The surface covered by this nanobody lay on a bacterial SH3 domain-containing protein, where a proline-bearing loop sits beside a stretch near the C-terminus that mixes aromatic and charged side chains. Every statement about binding here was inferred from predicted structures, and nothing was measured.

Target: MSRYALLGLGVAASVLVAQAMPATAQRTGRCIVSDPTGTRLNVRNAPQGDVIGRLRNGTEVRIIDTARDHKGQPWAYVGYWRGGRIGWVFREFISCY

Starting nanobody: QVQLVESGGGLVQAGGSLRLSCAASESISNMNLVGWFRQAPGPEREFVATIFIGSGSTYYRNSVKGRFTISRDNAKNTVYLQMNNMKPEDTAVYYCAALRKGERPSPNVYGYWGQGTQVTVSS

Modelled complex:
């Protein structure tokens, strides 16, 4: 009887892995252009780079990569949600839900 | 539903100052961003300023940069628009608007709007 209790202690380690999600679990993969200034969102060839296009608010996108510019401002490389690559935009002007 | 109530509007002389307040019906920390818009007689509402509640980042219409400041006070559950060196062209109804965290943005971004407060700048 007491020997089984000792063996049981060795197996219980997996129960201690609590699935502690981060304080804000974010949805991944599906986002929307949400420029709060009401203008079209500039698309650039690099963070702080040249403007190569613009996106309308409501455009569905996915974030492919992220980077920070020299001022520490966050940028996202995006593509269409169900399509090809687009370019770099301000990360804060993309809302993921 | 988030309810937003503006206050602090009124009549001011050119060169003067006003501070607008936007009180929210729930914690401002539940918002992704809060902004101010204005509408003069005629054209559509125009963007004035916005603040991202998490980062504290602010963005302004070019014509108000250096004169207007958007800020927040989480303890008072309020967002402010400090308007300095006011000009007759600032005359408008000013609206507070918000996007709640986790909600899909509308095409106009903001999902909730206040009733507006009149600001009049006399020459």
């Amino acid at each position: 009887m007491s020997r089984y209790a000792l063996l049981g202690l060795g197996v219980a380690a997996s129960v201690l892995v609590a699935q502690a999600m981060p304080a804000t679990a974010q949805r991944t993969g599906r986002c929307i252009v949400s420029d709060p200034t009401g203008t079209r969102l500039n698309v650039r060839n690099a963070p702080q780079g040249d403007v190569i296009g613009r996106l309308r608010n409501g455009t569905e996108v996915r974030i492919i990569d992220t980077a920070r510019d020299h001022k520490g401002q966050p940028w996202a490389y995006v593509g269409y949600w169900r399509g090809g690559r687009i370019g770099w935009v301000f990360r804060e002007f993309i809302s993921c839900y | 539903q988030v309810q937003l109530v503006e206050s602090g509007g009124g009549l001011v002389q050119a060169g003067g100052s006003l501070r607008l307040s936007c009180a929210a019906s729930e914690s401002i920390s539940n918002m992704n961003l809060v902004g101010w818009f204005r509408q003069a007689p005629g054209p559509e509402r125009e963007f004035v300023a916005t603040i991202f509640i998490g980062s504290g980042s602010t963005y302004y219409r070019n014509s108000v940069k250096g004169r207007f400041t958007i800020s927040r006070d989480n303890a008072k559950n309020t967002v402010y628009l400090q308007m300095n060196n006011m000009k007759p062209e600032d005359t408008a109804v000013y609206y507070c608007a918000a996007l709640r965290k986790g909600e899909r943005p509308s095409p106009n971004v903001y999902g909730y709007w206040g009733q507006g407060t009149q600001v009049t700048v006399s020459s």

Numbering runs sequentially along each chain, without an antibody scheme. At the start, the binder's Phe47, Thr50, Phe52 and Tyr110 gathered around target Pro36. Its CDR2 hydrogen-bonded to target Glu92, while CDR3 lay across target Ile32, Ser34, Ser95 and Tyr97. Each mutant was made from, and compared with, the best design so far, here called the working design.

## Mutant 1: F52V, Y59L, P105K, Y110I

In the binder's CDR2, Phe52 had touched target Pro36, Glu92 and Phe93, and Tyr59 had hydrogen-bonded to Glu92 and leaned on Phe93. In CDR3, Pro105 had covered target Ile32, Ser34 and Ser95, while Tyr110 held Pro36 through packing and a hydrogen bond to its backbone.

The mutant was expected to be a much weaker binder. It docked differently: Val52 kept only Pro36, Leu59 moved to target Asn57 and Gly58, Lys105 found no lasting partner, and Ile110 went to target Ser95 and Cys96. Removing so much aromatic surface probably undermined the original fit.

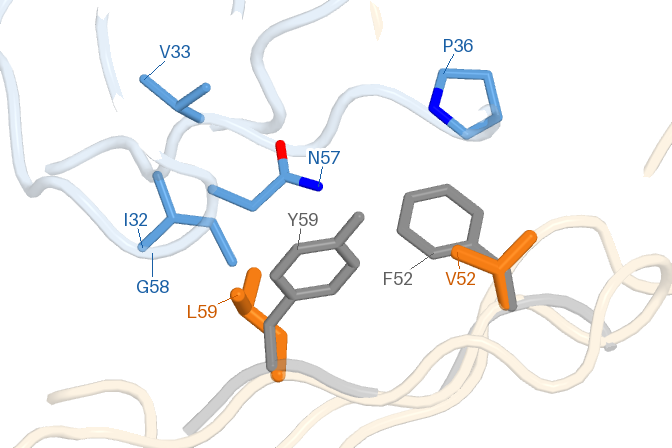
Y59L and F52V near target Pro36, Asn57 and Gly58, with the old binder laid onto the new pose (old side chains gray, new ones orange, target residues blue). Here and below, any dashes link polar atoms that lie close in one sampled model; a bond that most other predictions lack is treated as absent in the text.

## Mutant 2: N32T, T50F

The binder's Asn32 (CDR1) had only grazed target Ser95, and Thr50 (CDR2) had rested against target Pro36.

Together these changes were predicted to be harmful. Thr32 made no stable contact. Phe50 reached target Pro36, Thr37 and Phe93, and binder Leu33 met Pro36, but framework Phe47 lost it. The added ring may have crowded an already occupied spot.

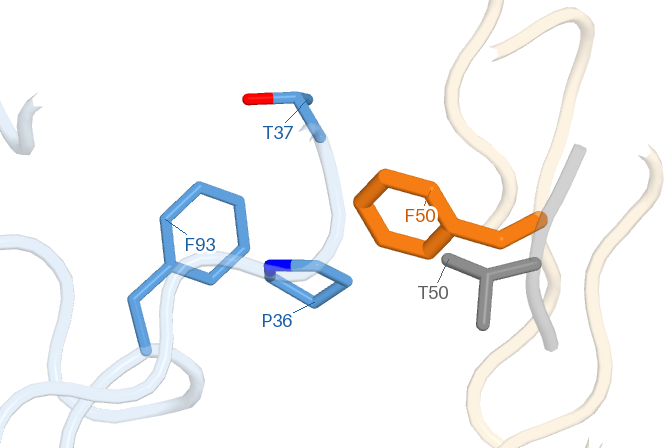
T50F beside target Pro36, Thr37 and Phe93.

## Mutant 3: F52G, V109R

Binder Phe52 had spanned target Pro36, Glu92 and Phe93, and Val109 in CDR3 had sat on target Ser34.

A much weaker binder was expected, and no reliable docking emerged. Glycine would leave a hole where the ring had been, and arginine may be too long for valine's place.

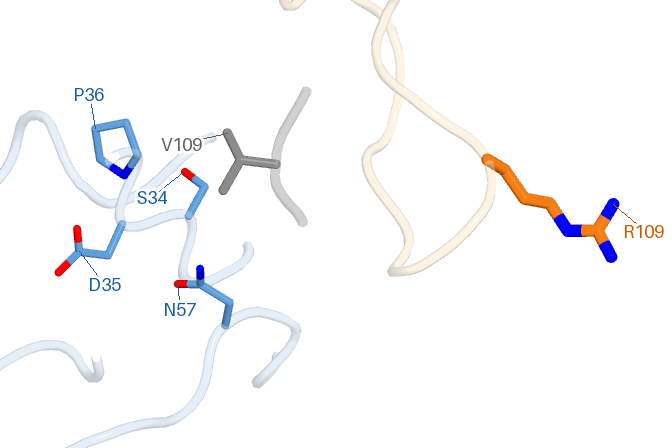
V109R near target Ser34, Pro36 and Asn57, laid onto the earlier design's pose.

## Mutant 4: Y59N, Y110S

Both binder tyrosines had combined packing with hydrogen bonding, Tyr59 at target Phe93 and Glu92, and Tyr110 at target Pro36.

This pair was predicted to be very harmful, leaving the binder's placement uncertain. Asparagine and serine can hydrogen-bond, but presumably lacked the reach and flat surface of tyrosine.

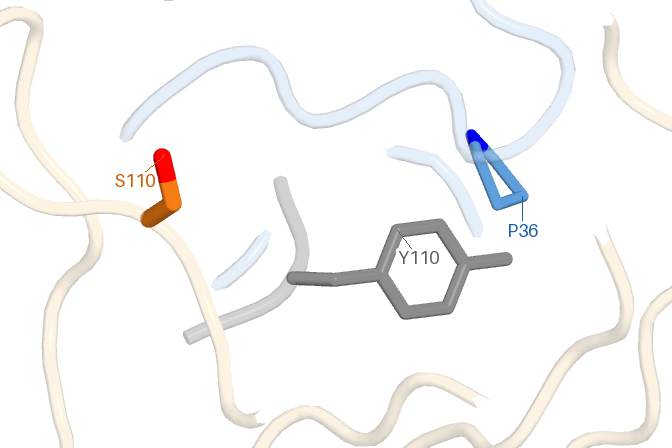
Y110S next to target Pro36, laid onto the earlier design's pose.

## Mutant 5: N32L, S57R

Binder Asn32 had brushed target Ser95, and Ser57 in CDR2 had hydrogen-bonded to target Glu92.

The result was expected to be a stronger binder and became the working design. Leu32 had no consistent contact, but Arg57 formed a salt bridge with Glu92 and lay along target Gln73 and Pro74, despite the like charge of target Arg68 nearby. Binder Tyr59 gained a hydrogen bond to Gln73 and Leu33 touched target Pro36, while Arg104 lost a salt bridge to target Glu60. Charge pairing at Glu92 is the likeliest explanation, though S57R was not tested alone.

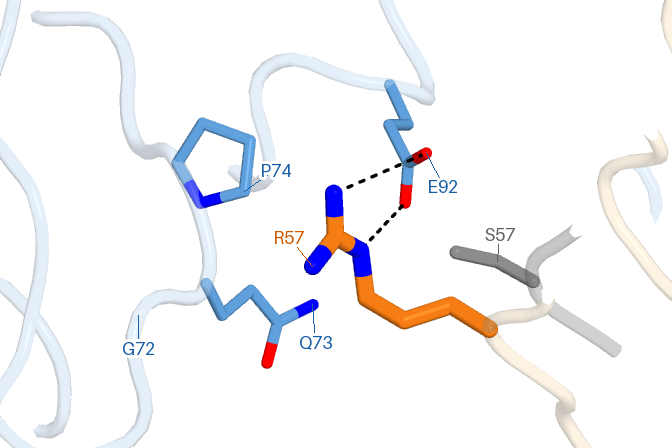
S57R among target Gln73, Pro74 and Glu92.

## Mutant 6: P105L, Y110K

These CDR3 changes replaced Pro105, which had lain over target Ile32, Ser34 and Ser95, and Tyr110, which had gripped target Pro36.

The mutant was expected to bind far more weakly, with no trustworthy pose. Leucine lacks proline's backbone constraint, and lysine offers Pro36 no ring, so either loss could have mattered.

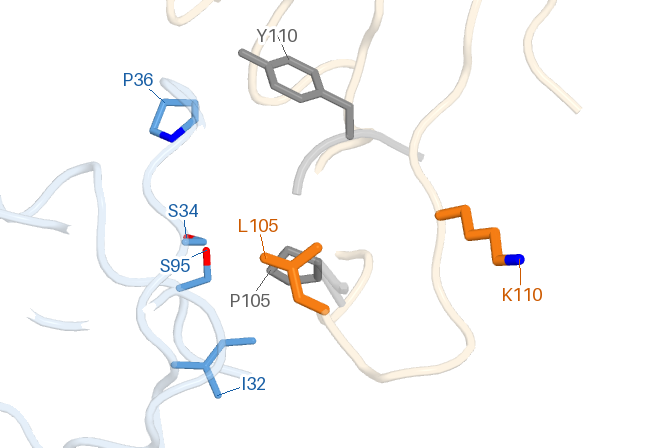
P105L and Y110K near target Ile32, Ser34, Pro36 and Ser95, laid onto the earlier design's pose.

## Mutant 7: L33M, P105L

Leu33 in the binder's CDR1 had touched target Pro36, and Pro105 had contacted target Ile32, Ser34 and Ser95.

These changes were predicted to be severely harmful, and the complex could not be modelled with confidence. Since leucine to methionine is usually mild and Tyr110 was intact, suspicion fell on the lost proline.

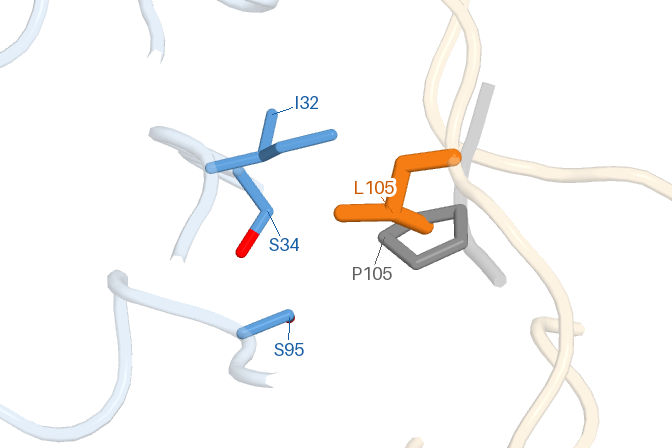
P105L by target Ile32, Ser34 and Ser95.

## Mutant 8: F52M, P105T

Binder Phe52 had bridged target Pro36, Glu92 and Phe93, while Pro105 had fitted against target Ile32, Ser34 and Ser95.

The prediction was for a much weaker binder, without a dependable pose. Methionine is hydrophobic and threonine compact, so shape and rigidity may have mattered beyond those properties.

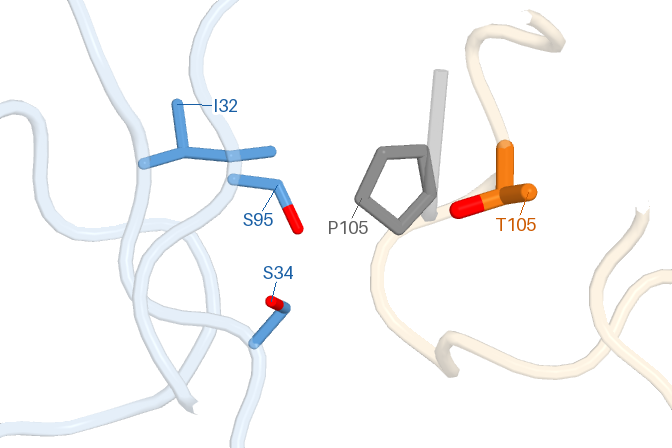
P105T near target Ile32, Ser34 and Ser95, laid onto the earlier design's pose.

## Mutant 9: M31I, G54P, T58A, G111S

None of the original binder residues had maintained contact with the target: Met31 in CDR1, Gly54 and Thr58 in CDR2, or Gly111 in CDR3.

The set was predicted to be helpful, and all four changes were carried forward. The new residues also stayed off the target, so contacts did not explain the gain. Replacing glycines might have steadied the loops.

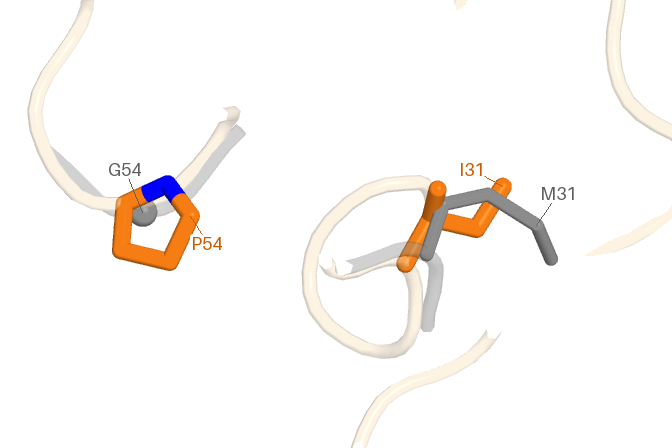
M31I and G54P, with no target residue close enough to draw.

## Mutant 10: S55A, V109I

In the working design, Ser55 (CDR2) had hydrogen-bonded to target Glu92, and Val109 had nestled against target Ser34 and Pro36.

Modelling pointed to a much weaker binder. Ala55 scarcely reached Glu92, and Ile109 touched target Ser34 and Asn57 but not Pro36. Binder Arg104 regained target Ile32 and Glu60, yet Phe52 came away from target Pro36 and Phe93. Losing a hydroxyl and adding a carbon apparently sufficed to disturb the central packing.

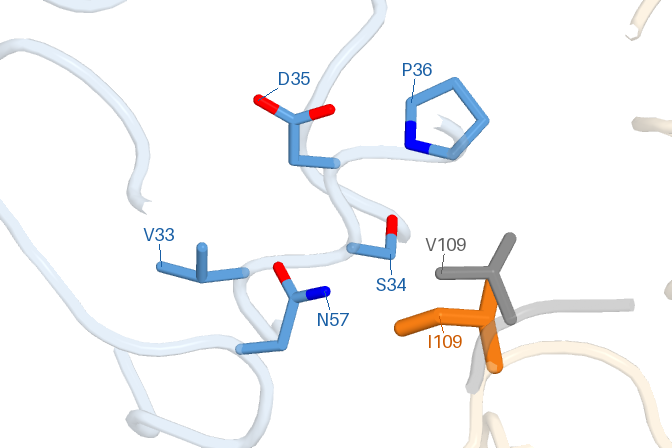
V109I beside target Ser34, Pro36 and Asn57.

## Mutant 11: F52Y, R104P, V109Y, Y110I

Binder Phe52, Val109 and Tyr110 had all shared target Pro36, with Phe52 also on target Glu92 and Phe93 and Val109 on Ser34. Arg104 in CDR3 had leaned on target Tyr97.

The combination was predicted to be very harmful. In a different pose, Tyr52 lay along target Ser34 through Pro36, hydrogen-bonding to the Ser34 backbone, and Pro104 lost contact. Tyr109 moved to target Arg27 and Cys96, and Ile110 to Cys96 and Tyr97. These contacts evidently did not compensate for dismantling the cluster around Pro36.

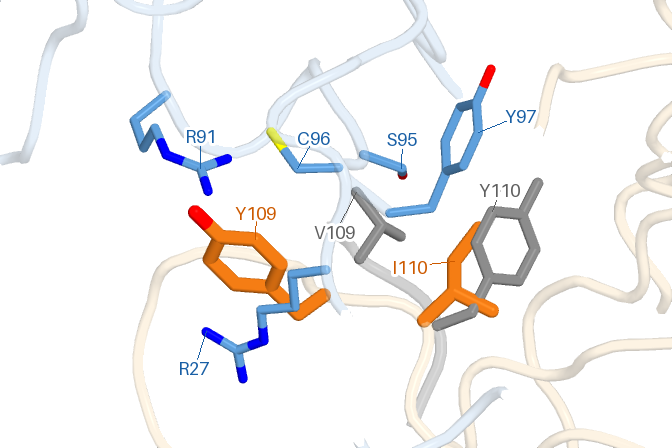
V109Y and Y110I near target Arg27, Cys96 and Tyr97, with the old binder laid onto the new pose.

## Mutant 12: L33W, F52L, R57V, P105Y

Binder Leu33 had skimmed target Pro36, Phe52 had covered Pro36, Glu92 and Phe93, and Arg57 had paired with Glu92 and touched Gln73. Pro105 had met target Ile32, Ser34, Ser95 and Tyr97.

This mutant was expected to be a far weaker binder. Trp33 took over Phe52's partners, Leu52 kept only Glu92, Val57 hardly reached it, and Tyr105 retained just Ile32 and Ser95. Binder Ser55 lost its hydrogen bond and Val109 left Pro36. A substitute ring seemingly could not offset the loosened hold on Glu92 and the altered CDR3.

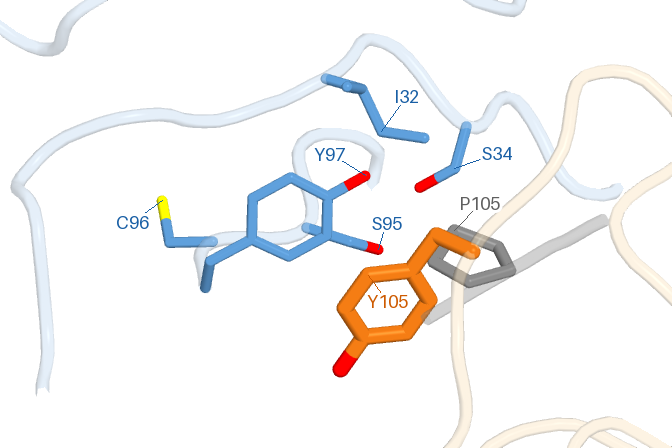
P105Y near target Ile32, Ser95 and Tyr97.

## Mutant 13: L33H, S55Q, R104L, Y110N

Binder Leu33 had lightly touched target Pro36, Ser55 had hydrogen-bonded to target Glu92, Arg104 had rested on target Tyr97, and Tyr110 had held Pro36.

The changes were predicted to be strongly harmful. His33 packed against Pro36, Leu104 kept Tyr97, and binder Val109 gained target Asp35. However, Gln55 and Asn110 only grazed their partners, and their missing hydrogen bonds, along with the lost tyrosine ring, were the likely cost.

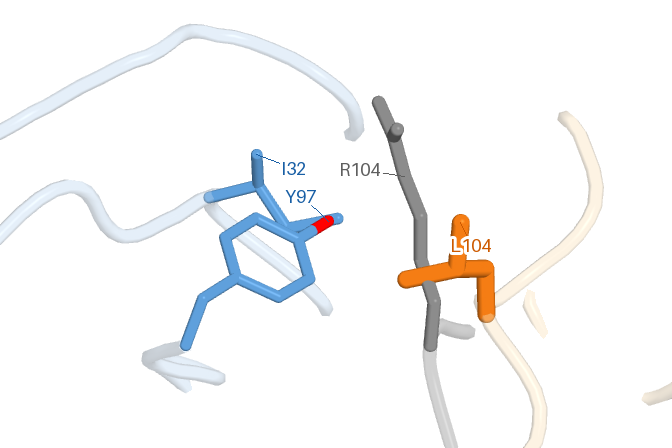
R104L with target Ile32 and Tyr97.

## Mutant 14: R57L, V109F

Binder Arg57 had formed the salt bridge to target Glu92 and touched Gln73, while Val109 had contacted target Ser34 and Pro36.

A far weaker binder was expected, and no convincing pose was found. Leucine cannot pair with a carboxylate, and phenylalanine, like the other larger residues tried at 109, may not have fitted the original site.

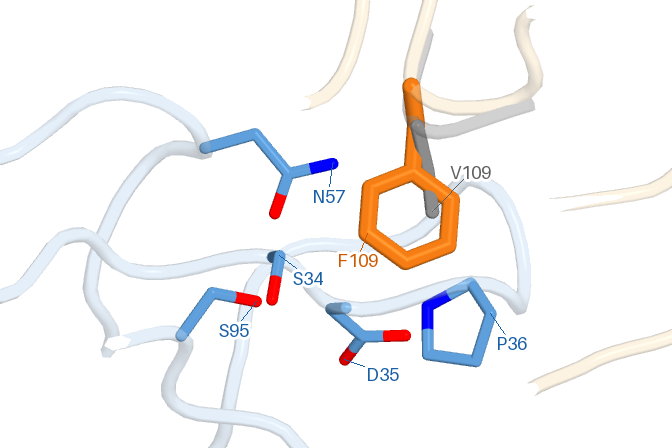
V109F near target Ser34, Pro36 and Asn57, laid onto the earlier design's pose.

## Mutant 15: F52Y, Y59V

Binder Phe52 had touched target Pro36, Glu92 and Phe93. Tyr59 had hydrogen-bonded to target Gln73 and Glu92 and packed against Phe90 and Phe93.

The pair was predicted to be highly harmful. The binder shifted, with Tyr52 keeping only Pro36 and Val59 out of contact. Binder Arg57 also left Gln73, and Val109 left Pro36. Valine probably could fill neither of tyrosine's roles, though the extra hydroxyl at 52 may have contributed.

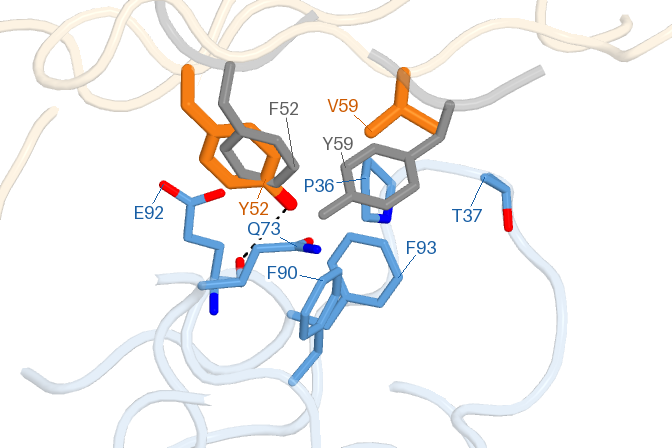
Y59V and F52Y near target Pro36, Gln73, Phe90, Glu92 and Phe93.

## Mutant 16: V34M, L99R

Neither Val34 in the binder's CDR1 nor Leu99 in its CDR3 had touched the target consistently.

This mutant was expected to be a stronger binder, and both changes were kept. Met34 and Arg99 made no lasting contact either, but binder Pro105 traded target Ser34 for Cys96, and Pro107 settled against target Asn57. That suggests an indirect repositioning of CDR3.

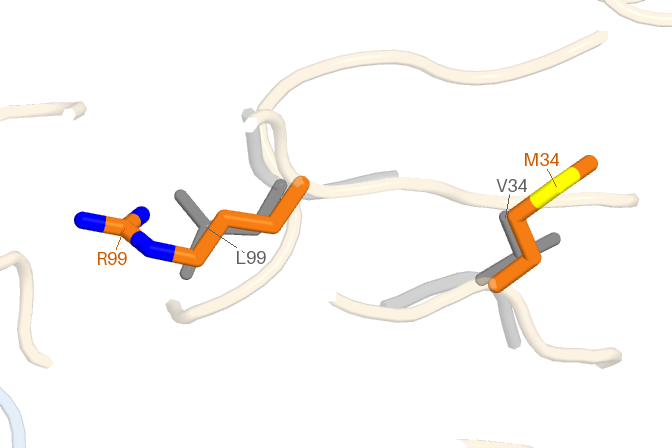
V34M and L99R, with no target residue near enough to draw.

## The resulting design

Mutant 16 was the best overall, carrying M31I, N32L, V34M, G54P, S57R, T58A, L99R and G111S. It had a confidently modelled interface and was expected to be a much stronger binder than the start.

Final nanobody: QVQLVESGGGLVQAGGSLRLSCAASESISNILLMGWFRQAPGPEREFVATIFIPSGRAYYRNSVKGRFTISRDNAKNTVYLQMNNMKPEDTAVYYCAARRKGERPSPNVYSYWGQGTQVTVSS

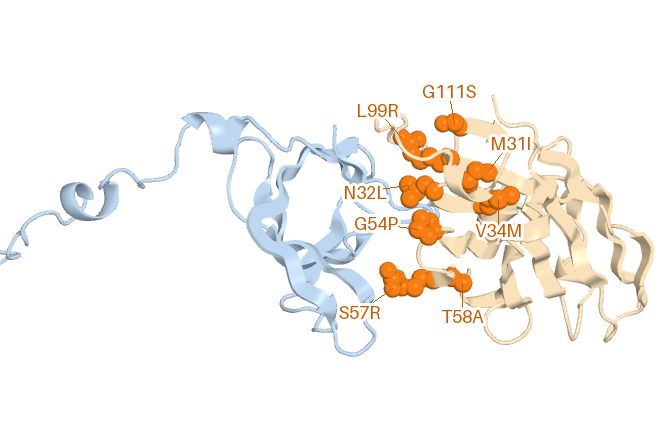
The whole final complex, with the target pale blue, the binder pale orange and side chains that differ from the start as orange spheres.

## What this target wants

Every mutant combined changes, so these preferences are inferences. The predictions favored enclosing target Pro36 with the binder's aromatic Phe47, Phe52 and Tyr110, supported by the smaller Leu33, Thr50 and Val109. At target Glu92, they favored a short hydroxyl at binder position 55, arginine at 57, and tyrosine at 59, which also packed against target Phe90 and Phe93. In CDR3, they favored proline at 105 over target Ile32 and Ser95 through Tyr97, with Pro107 beside target Asn57.

The predictions argued against replacing Phe52, Tyr59, Pro105 or Tyr110, removing hydrogen-bonding partners of Glu92, or enlarging binder positions 50 and 109. Apart from S57R, the changes they favored lay at positions with little or no target contact, leaving the central packing intact.